Client: A tyrosine on a helix stands out at this site on the nucleotidyltransferase substrate binding protein from Piscirickettsia salmonis.

The target is: MTKRWVKSLESLEKATSALKEVADFYLEGGHNQMMLNIIRDSLIQRFEFTVELAHKTFNFYAKDQGGSHEEFAKQRVRKAAKAGLIENSQAWIDMINSRNDTSHNYDQKSAEEIAKSIVKNYVALLNEAVTKLQNKRAESHD

The starting nanobody is: DVQLQESGGGLVQAGGSLRLSCAASGSISDFLVMGWWRQAPGKEREFVARINYFGVTSLADSVKGRFTISIDSAENTLALQMNRLKPEDTAVYYCFAFESQSYWGQGTQVTVSS

A model of the two together, with the target as the first chain:
Amino acid sequence: MTKRWVKSLESLEKATSALKEVADFYLEGGHNQMMLNIIRDSLIQRFEFTVELAHKTFNFYAKDQGGSHEEFAKQRVRKAAKAGLIENSQAWIDMINSRNDTSHNYDQKSAEEIAKSIVKNYVALLNEAVTKLQNKRAESHD
Amino acid sequence: DVQLQESGGGLVQAGGSLRLSCAASGSISDFLVMGWWRQAPGKEREFVARINYFGVTSLADSVKGRFTISIDSAENTLALQMNRLKPEDTAVYYCFAFESQSYWGQGTQVTVSS
């Protein structure tokens, strides 16, 4: 049986790749306004799912390593940083805050700024964590 | 809000070269993508080249090996170097920029004579 954190990592790999695909499409430019709205909605939806899955994966990894579980995303991130899964803990906290903002009432201008942050910064943060977890999987002789 | 102004168009013989420039109001570093599209009479506007925030460039197959896109951060301009021009390259060339909305220049005519 595949360990739970490894199965969660496989899902995170797919989610991060799907998010990257939409980000790359957004960066092609030349989209009309209707298409931009659709692409931004997709970016934000995939971003929300991917961030949620990421900190859950951190928590599964910590539990597998004999650590205690954490219920809250920011605590999961802080523990992940101590475990070497994250180099910039503050950048991840800022990303979690952005994810929380997308789950509350927001206007089109906020969606435009979040989409920009996703493509400029957050895809890279998520990819870095996936790489760190992949290295841990290789070390664990799965 | 954002204004784009093309320059460098004109008439050139086949096999010649032209360099287009696009000046932007505001900092070029604020855009996610900049690029060039062109439209020949009676045809739809078509993609020519783009460069994104990370410096990754893409060119249409019809211009690969002949055209080069670049950013001059010091001059705050986007450039398109067009070499080995063909009559088929005759079109109005539009500068394009994208941040959260798309912005287009007025266009500059490029005419390649045989």

What surrounds that tyrosine?

Consultant: Target Y26 adjoins L27, E28 and a loop, G29 to H31. The site also includes the charged R40, E112, K116 and K120. Numbering is sequential along each chain, not by antibody convention. All structures and outcomes here are computed, not measured.

Client: The first trial makes binder replacements R50H and F54Y in CDR2 and S100Q in CDR3. The old residues touch target E28, K120, and R40 plus E112, respectively. Would the variant outcompete the start?

Consultant: No, it would plausibly lose badly, so the start remains the baseline. No reliable pose emerges to explain why.

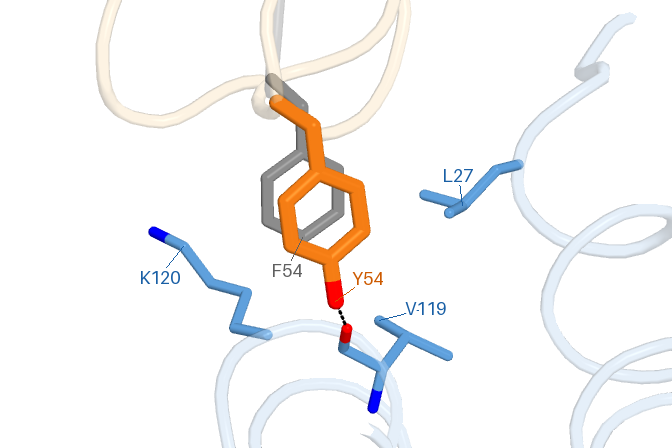
F54Y near target L27, V119 and K120, with the old side chain gray, the new orange and target residues blue. Only one of the repeated predictions is pictured each time, with dashes for its possible hydrogen bonds; some don't hold up in repeat predictions, and the text doesn't count them.

Client: Take L32T, R50H and E99Y. In CDR1, L32 lies against target Y26, L27, V119 and K120. R50 meets target E28, and CDR3's E99 forms a salt bridge with target K116. What happens to engagement?

Consultant: It probably becomes far weaker. The nanobody relocates, with T32 and Y99 around target S42 and H50 on target M34. The original site may depend on some of the replaced side chains.

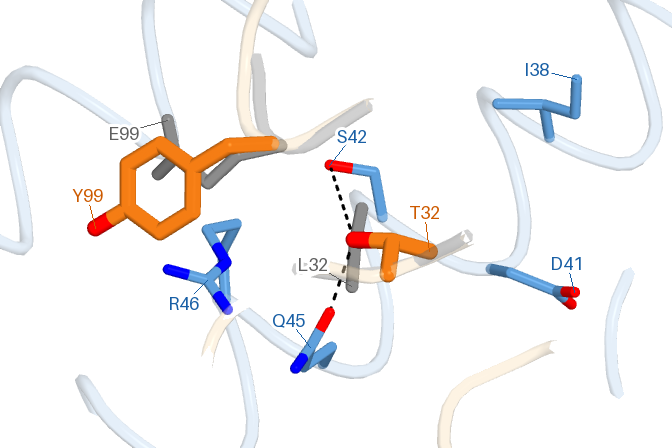
L32T and E99Y with target D41, S42, Q45 and R46.

Client: Rank F96L with E99M against the baseline. CDR3's F96 rests on target G29 and G30, while E99 pairs with target K116.

Consultant: The variant is predicted stronger and becomes the baseline. L96 keeps target G29, while M99 loses the salt bridge and grazes target Y26. Binder W37 and W104 reach target G30, and binder S102 hydrogen-bonds to the target's H31 backbone. Better seating against this loop may outweigh the lost charge pair.

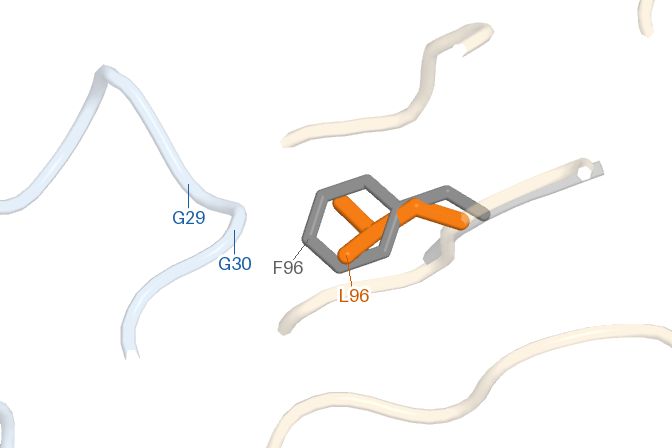
F96L beside target G29 and G30.

Client: Is L32M with R50F a gain, a loss or neutral? L32 now contacts target L27, V119 and K120, and R50 contacts target E28.

Consultant: A large predicted loss, without a dependable pose. Removing a positive charge beside the target's acidic E28 could contribute.

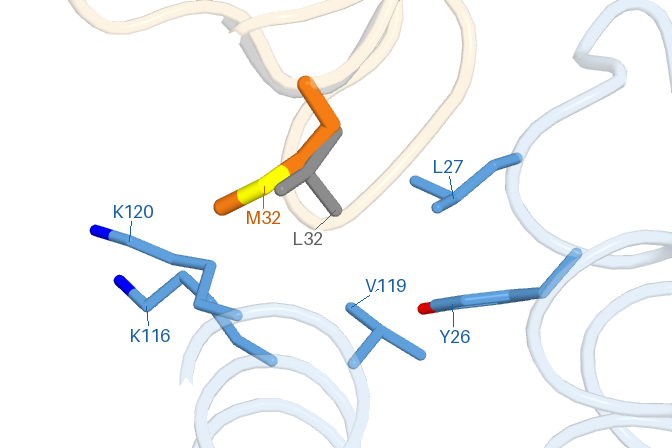
L32M overlaid near target Y26, L27, V119 and K120.

Client: Is L96G with F98Y and S100Y worth pursuing? In CDR3, L96 touches target G29, F98 target Y26 and L36, and S100 target R40 and E112.

Consultant: No, predicted binding is far worse. The placement is too uncertain for contacts to explain it.

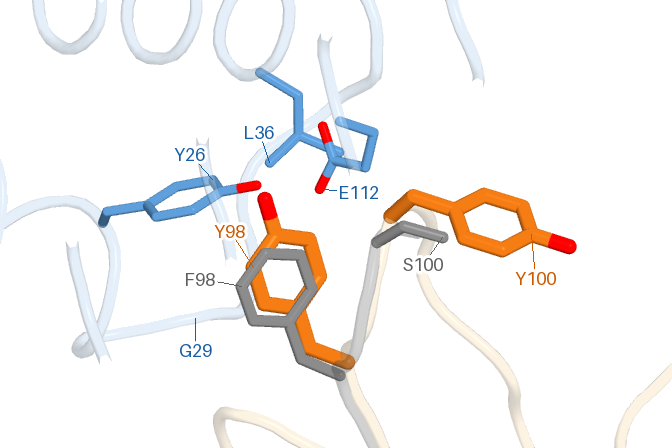
S100Y and F98Y with target Y26, G29, L36 and E112.

Client: Consider Y53I, M99E and S102T. CDR2's Y53 leans on target K120, M99 grazes target Y26, and CDR3's S102 bonds to target H31. True or false: this is expected to cost binding.

Consultant: False; it gains predicted binding, and all three enter the baseline. I53 and T102 keep those contacts, while E99 restores the salt bridge to target K116. That pairing may help, though no replacement is isolated.

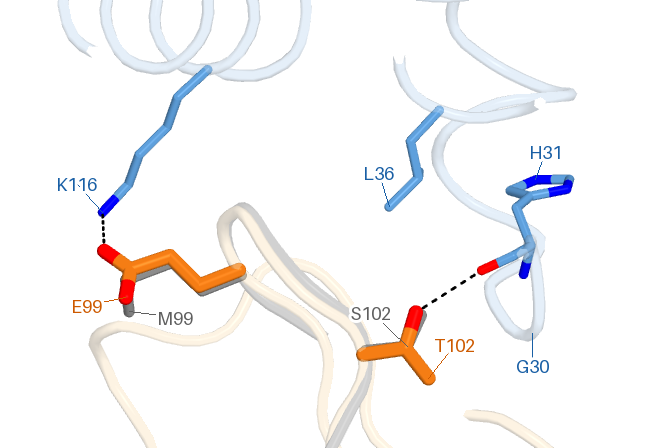
S102T and M99E with target G30, H31, L36 and K116.

Client: Would R50K with I53F outcompete this baseline? R50 sits against target E28, and I53 against target K120.

Consultant: No, it would plausibly lose by far. K50 hydrogen-bonds to the target's E28 backbone, and F53 covers target L27, V119 and K120, but binder F54 loses target L27 and K120. The new ring may displace its neighbor, or lysine may substitute poorly for arginine.

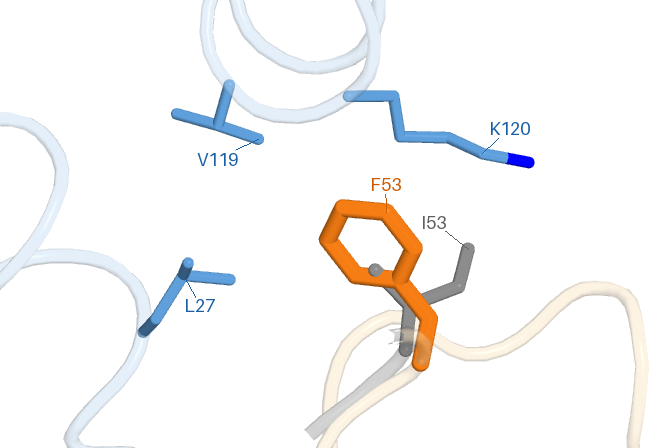
I53F with target L27, V119 and K120.

Client: Predict the consequence of L96F, S100D and Q101S in CDR3. L96 and Q101 only brush target G30 and Q33, respectively, while S100 meets target R40 and E112.

Consultant: Probably weaker engagement. F96 reaches target G29, and S101 has no lasting contact. D100 keeps its backbone bond to target R40 but puts negative charge beside target E112, suggesting repulsion.

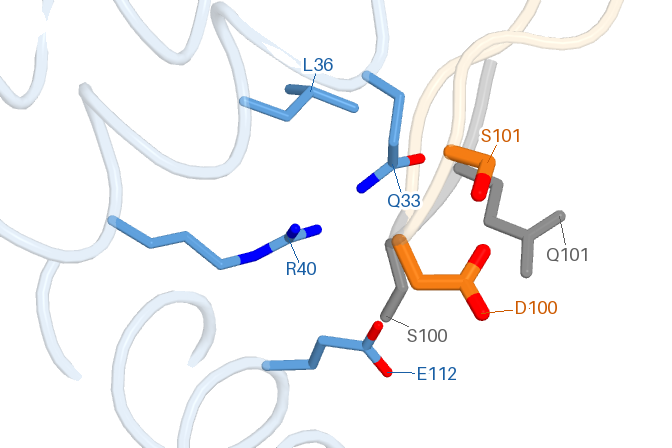
S100D and Q101S with target Q33, L36, R40 and E112.

Client: Which has the stronger predicted binding, the baseline or F54W with L96N and S100R? F54 contacts target L27 and K120, L96 skims target G30, and S100 meets target R40 and E112.

Consultant: The baseline, by a wide predicted margin. W54 spreads across target K20, A23, L27 and V123, and R100 keeps serine's partners. However, binder N96, W37 and T102 lose their contacts with the target loop, which perhaps outweighs the added packing.

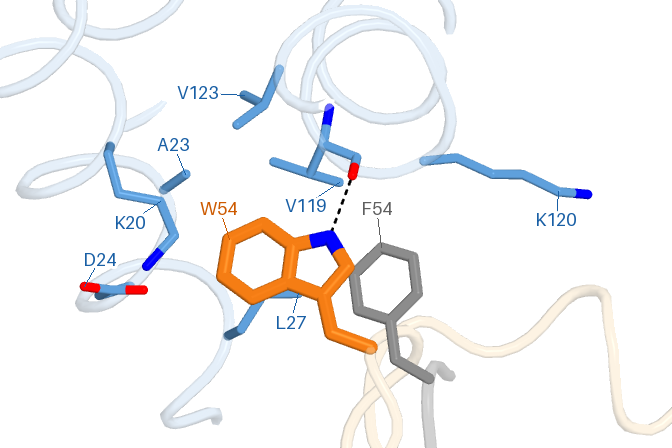
F54W with target K20, A23, L27, V119 and V123.

Client: Label L32W, R50Y and T102H together as gain, loss or neutral. L32 touches target Y26, L27, K116 and V119, R50 target E28, and T102 target H31.

Consultant: A large computed loss, with no trustworthy pose. Larger rings might crowd the interface, but that is conjecture.

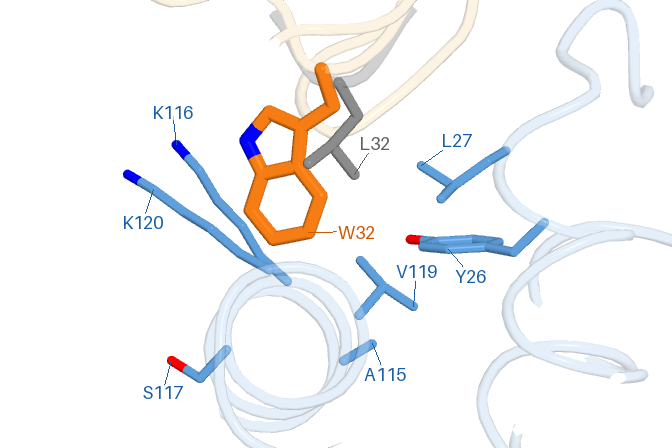
L32W overlaid near target Y26, L27, K116 and V119.

Client: Is L32V with F54L and F98T worth pursuing? L32 has those same partners, F54 lies on target L27 and K120, and F98 on target Y26 and L36.

Consultant: Yes, it is predicted to bind better and becomes the baseline. V32 keeps target Y26, L54 keeps target K120, and T98 makes only glancing contacts. Binder N52 now reaches target L27, and binder I53 target K116. Smaller side chains may let their neighbors settle closer.

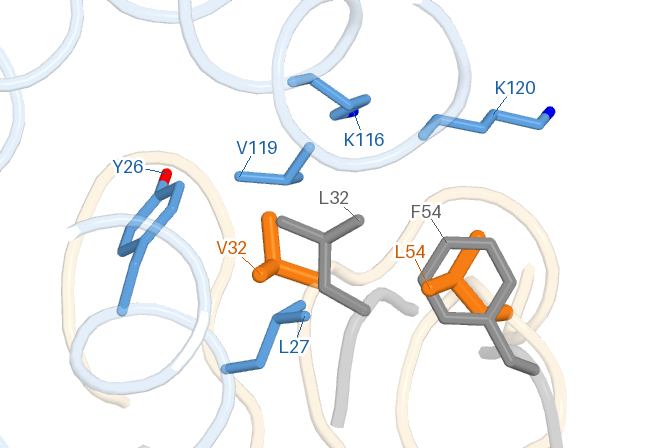
L32V and F54L with target Y26, L27, K116 and K120.

Client: True or false: R50K with I53Q is expected to cost binding. R50 touches target E28, and I53 spans target K116 and K120.

Consultant: True, much of the predicted binding is lost, and no pose is convincing. Keeping the positive charge at binder position 50 is apparently insufficient in this combination.

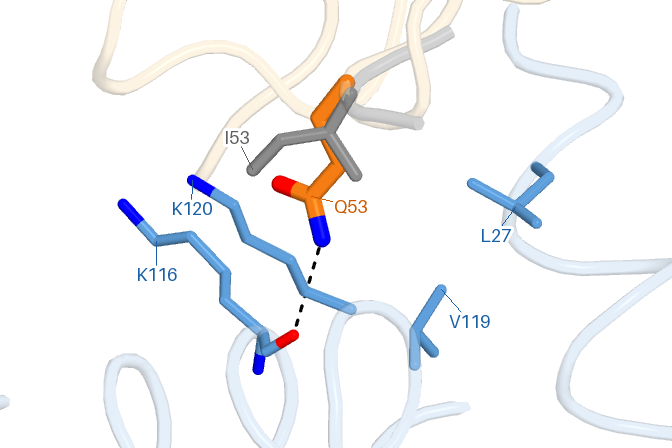
I53Q with target L27, K116, V119 and K120.

Client: Would D30S, N52V and E99D together outcompete the baseline? CDR1's D30 bonds through its backbone to target K116, CDR2's N52 touches target L27, and E99 engages target R40 and K116.

Consultant: No, they would plausibly fall far behind. S30 and V52 retain their contacts, but D99 loses both the backbone hydrogen bond and the salt bridge. Aspartate may be too short here.

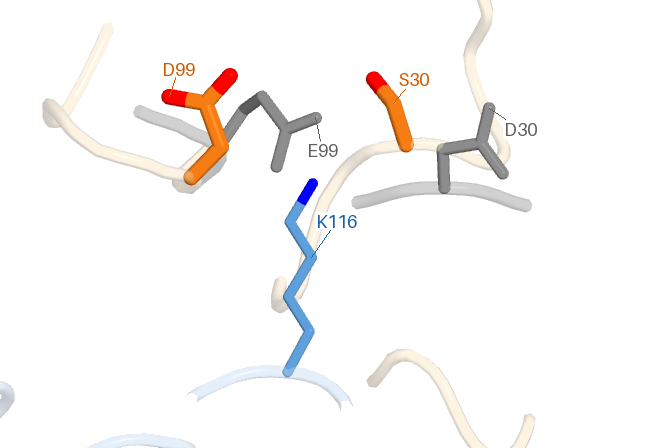
E99D and D30S with target K116.

Client: What do D30W, R50N and N52Y do to engagement? The old residues contact target K116, E28 and L27, respectively.

Consultant: They probably weaken it greatly. The pose changes, with N50 bonding to target N88, Y52 to target D94, and W30 finding no steady partner. Added bulk or lost charges may disfavor the original site.

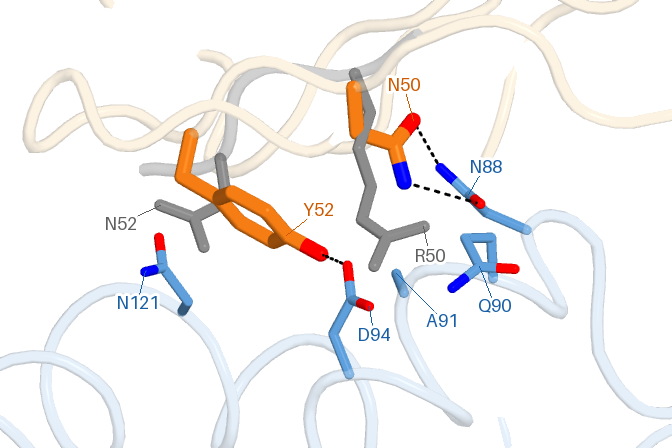
N52Y and R50N with target N88, D94 and N121.

Client: Rank L96F with S100L and T102D against the baseline. L96 grazes target G30, S100 bonds to target R40, and T102 to target H31.

Consultant: The baseline is predicted far stronger. F96 reaches target G29, L100 adds target Q108 and E112, and both hydrogen bonds persist. Yet binder V33 and W37 lose target G29, and binder E99 loses its salt bridge, suggesting that the extra bulk unsettles the fit.

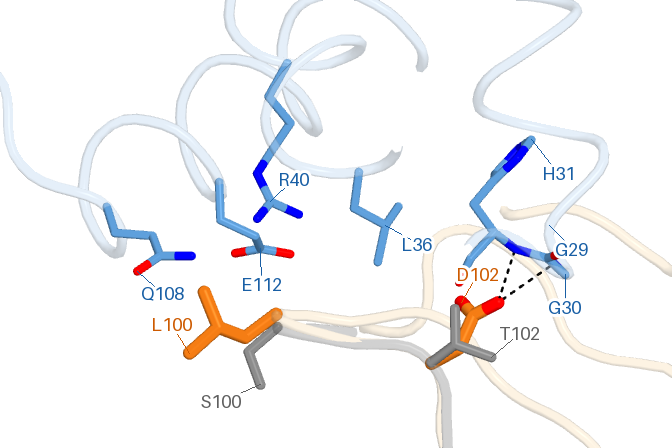
S100L and T102D with target H31, R40, Q108 and E112.

Client: Which design comes out best overall?

Consultant: The one carrying L32V, Y53I, F54L, F96L, F98T and S102T. It has a confidently modelled interface and far better predicted binding than the start.

Its sequence is: DVQLQESGGGLVQAGGSLRLSCAASGSISDFVVMGWWRQAPGKEREFVARINILGVTSLADSVKGRFTISIDSAENTLALQMNRLKPEDTAVYYCLATESQTYWGQGTQVTVSS

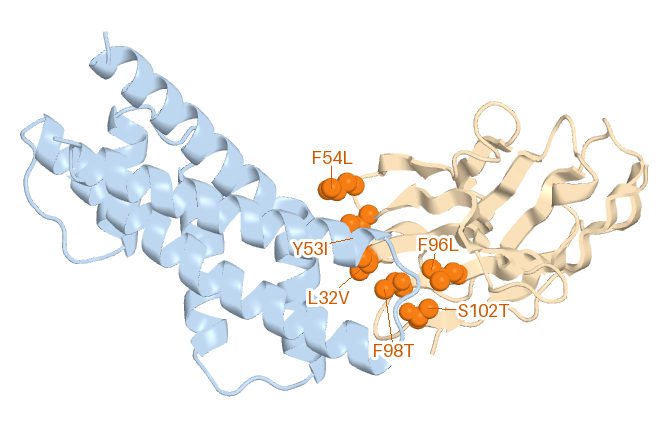
The final complex, with the target pale blue, the binder pale orange and changed side chains as orange spheres.

Client: What does this target want from a binder?

Consultant: The predictions favor compact aliphatic side chains against the target helices: binder V32 on Y26, I53 on K116 and K120, and L54 on K120, with binder V33 and N52 covering L27. At the target loop, they favor binder W37 against G29 and binder T102 bonding to H31, alongside binder L96 and a small T98.

They also favor binder R50 beside target E28, binder E99 reaching target K116, and a small binder S100 whose backbone bonds to target R40. The salt bridge seems useful but not essential, since one improved design lacks it.

They disfavor replacing binder R50 or S100, placing an acid beside target E112, and adding bulk at the expense of neighboring contacts. Every trial combines replacements, so each single-position preference remains an inference.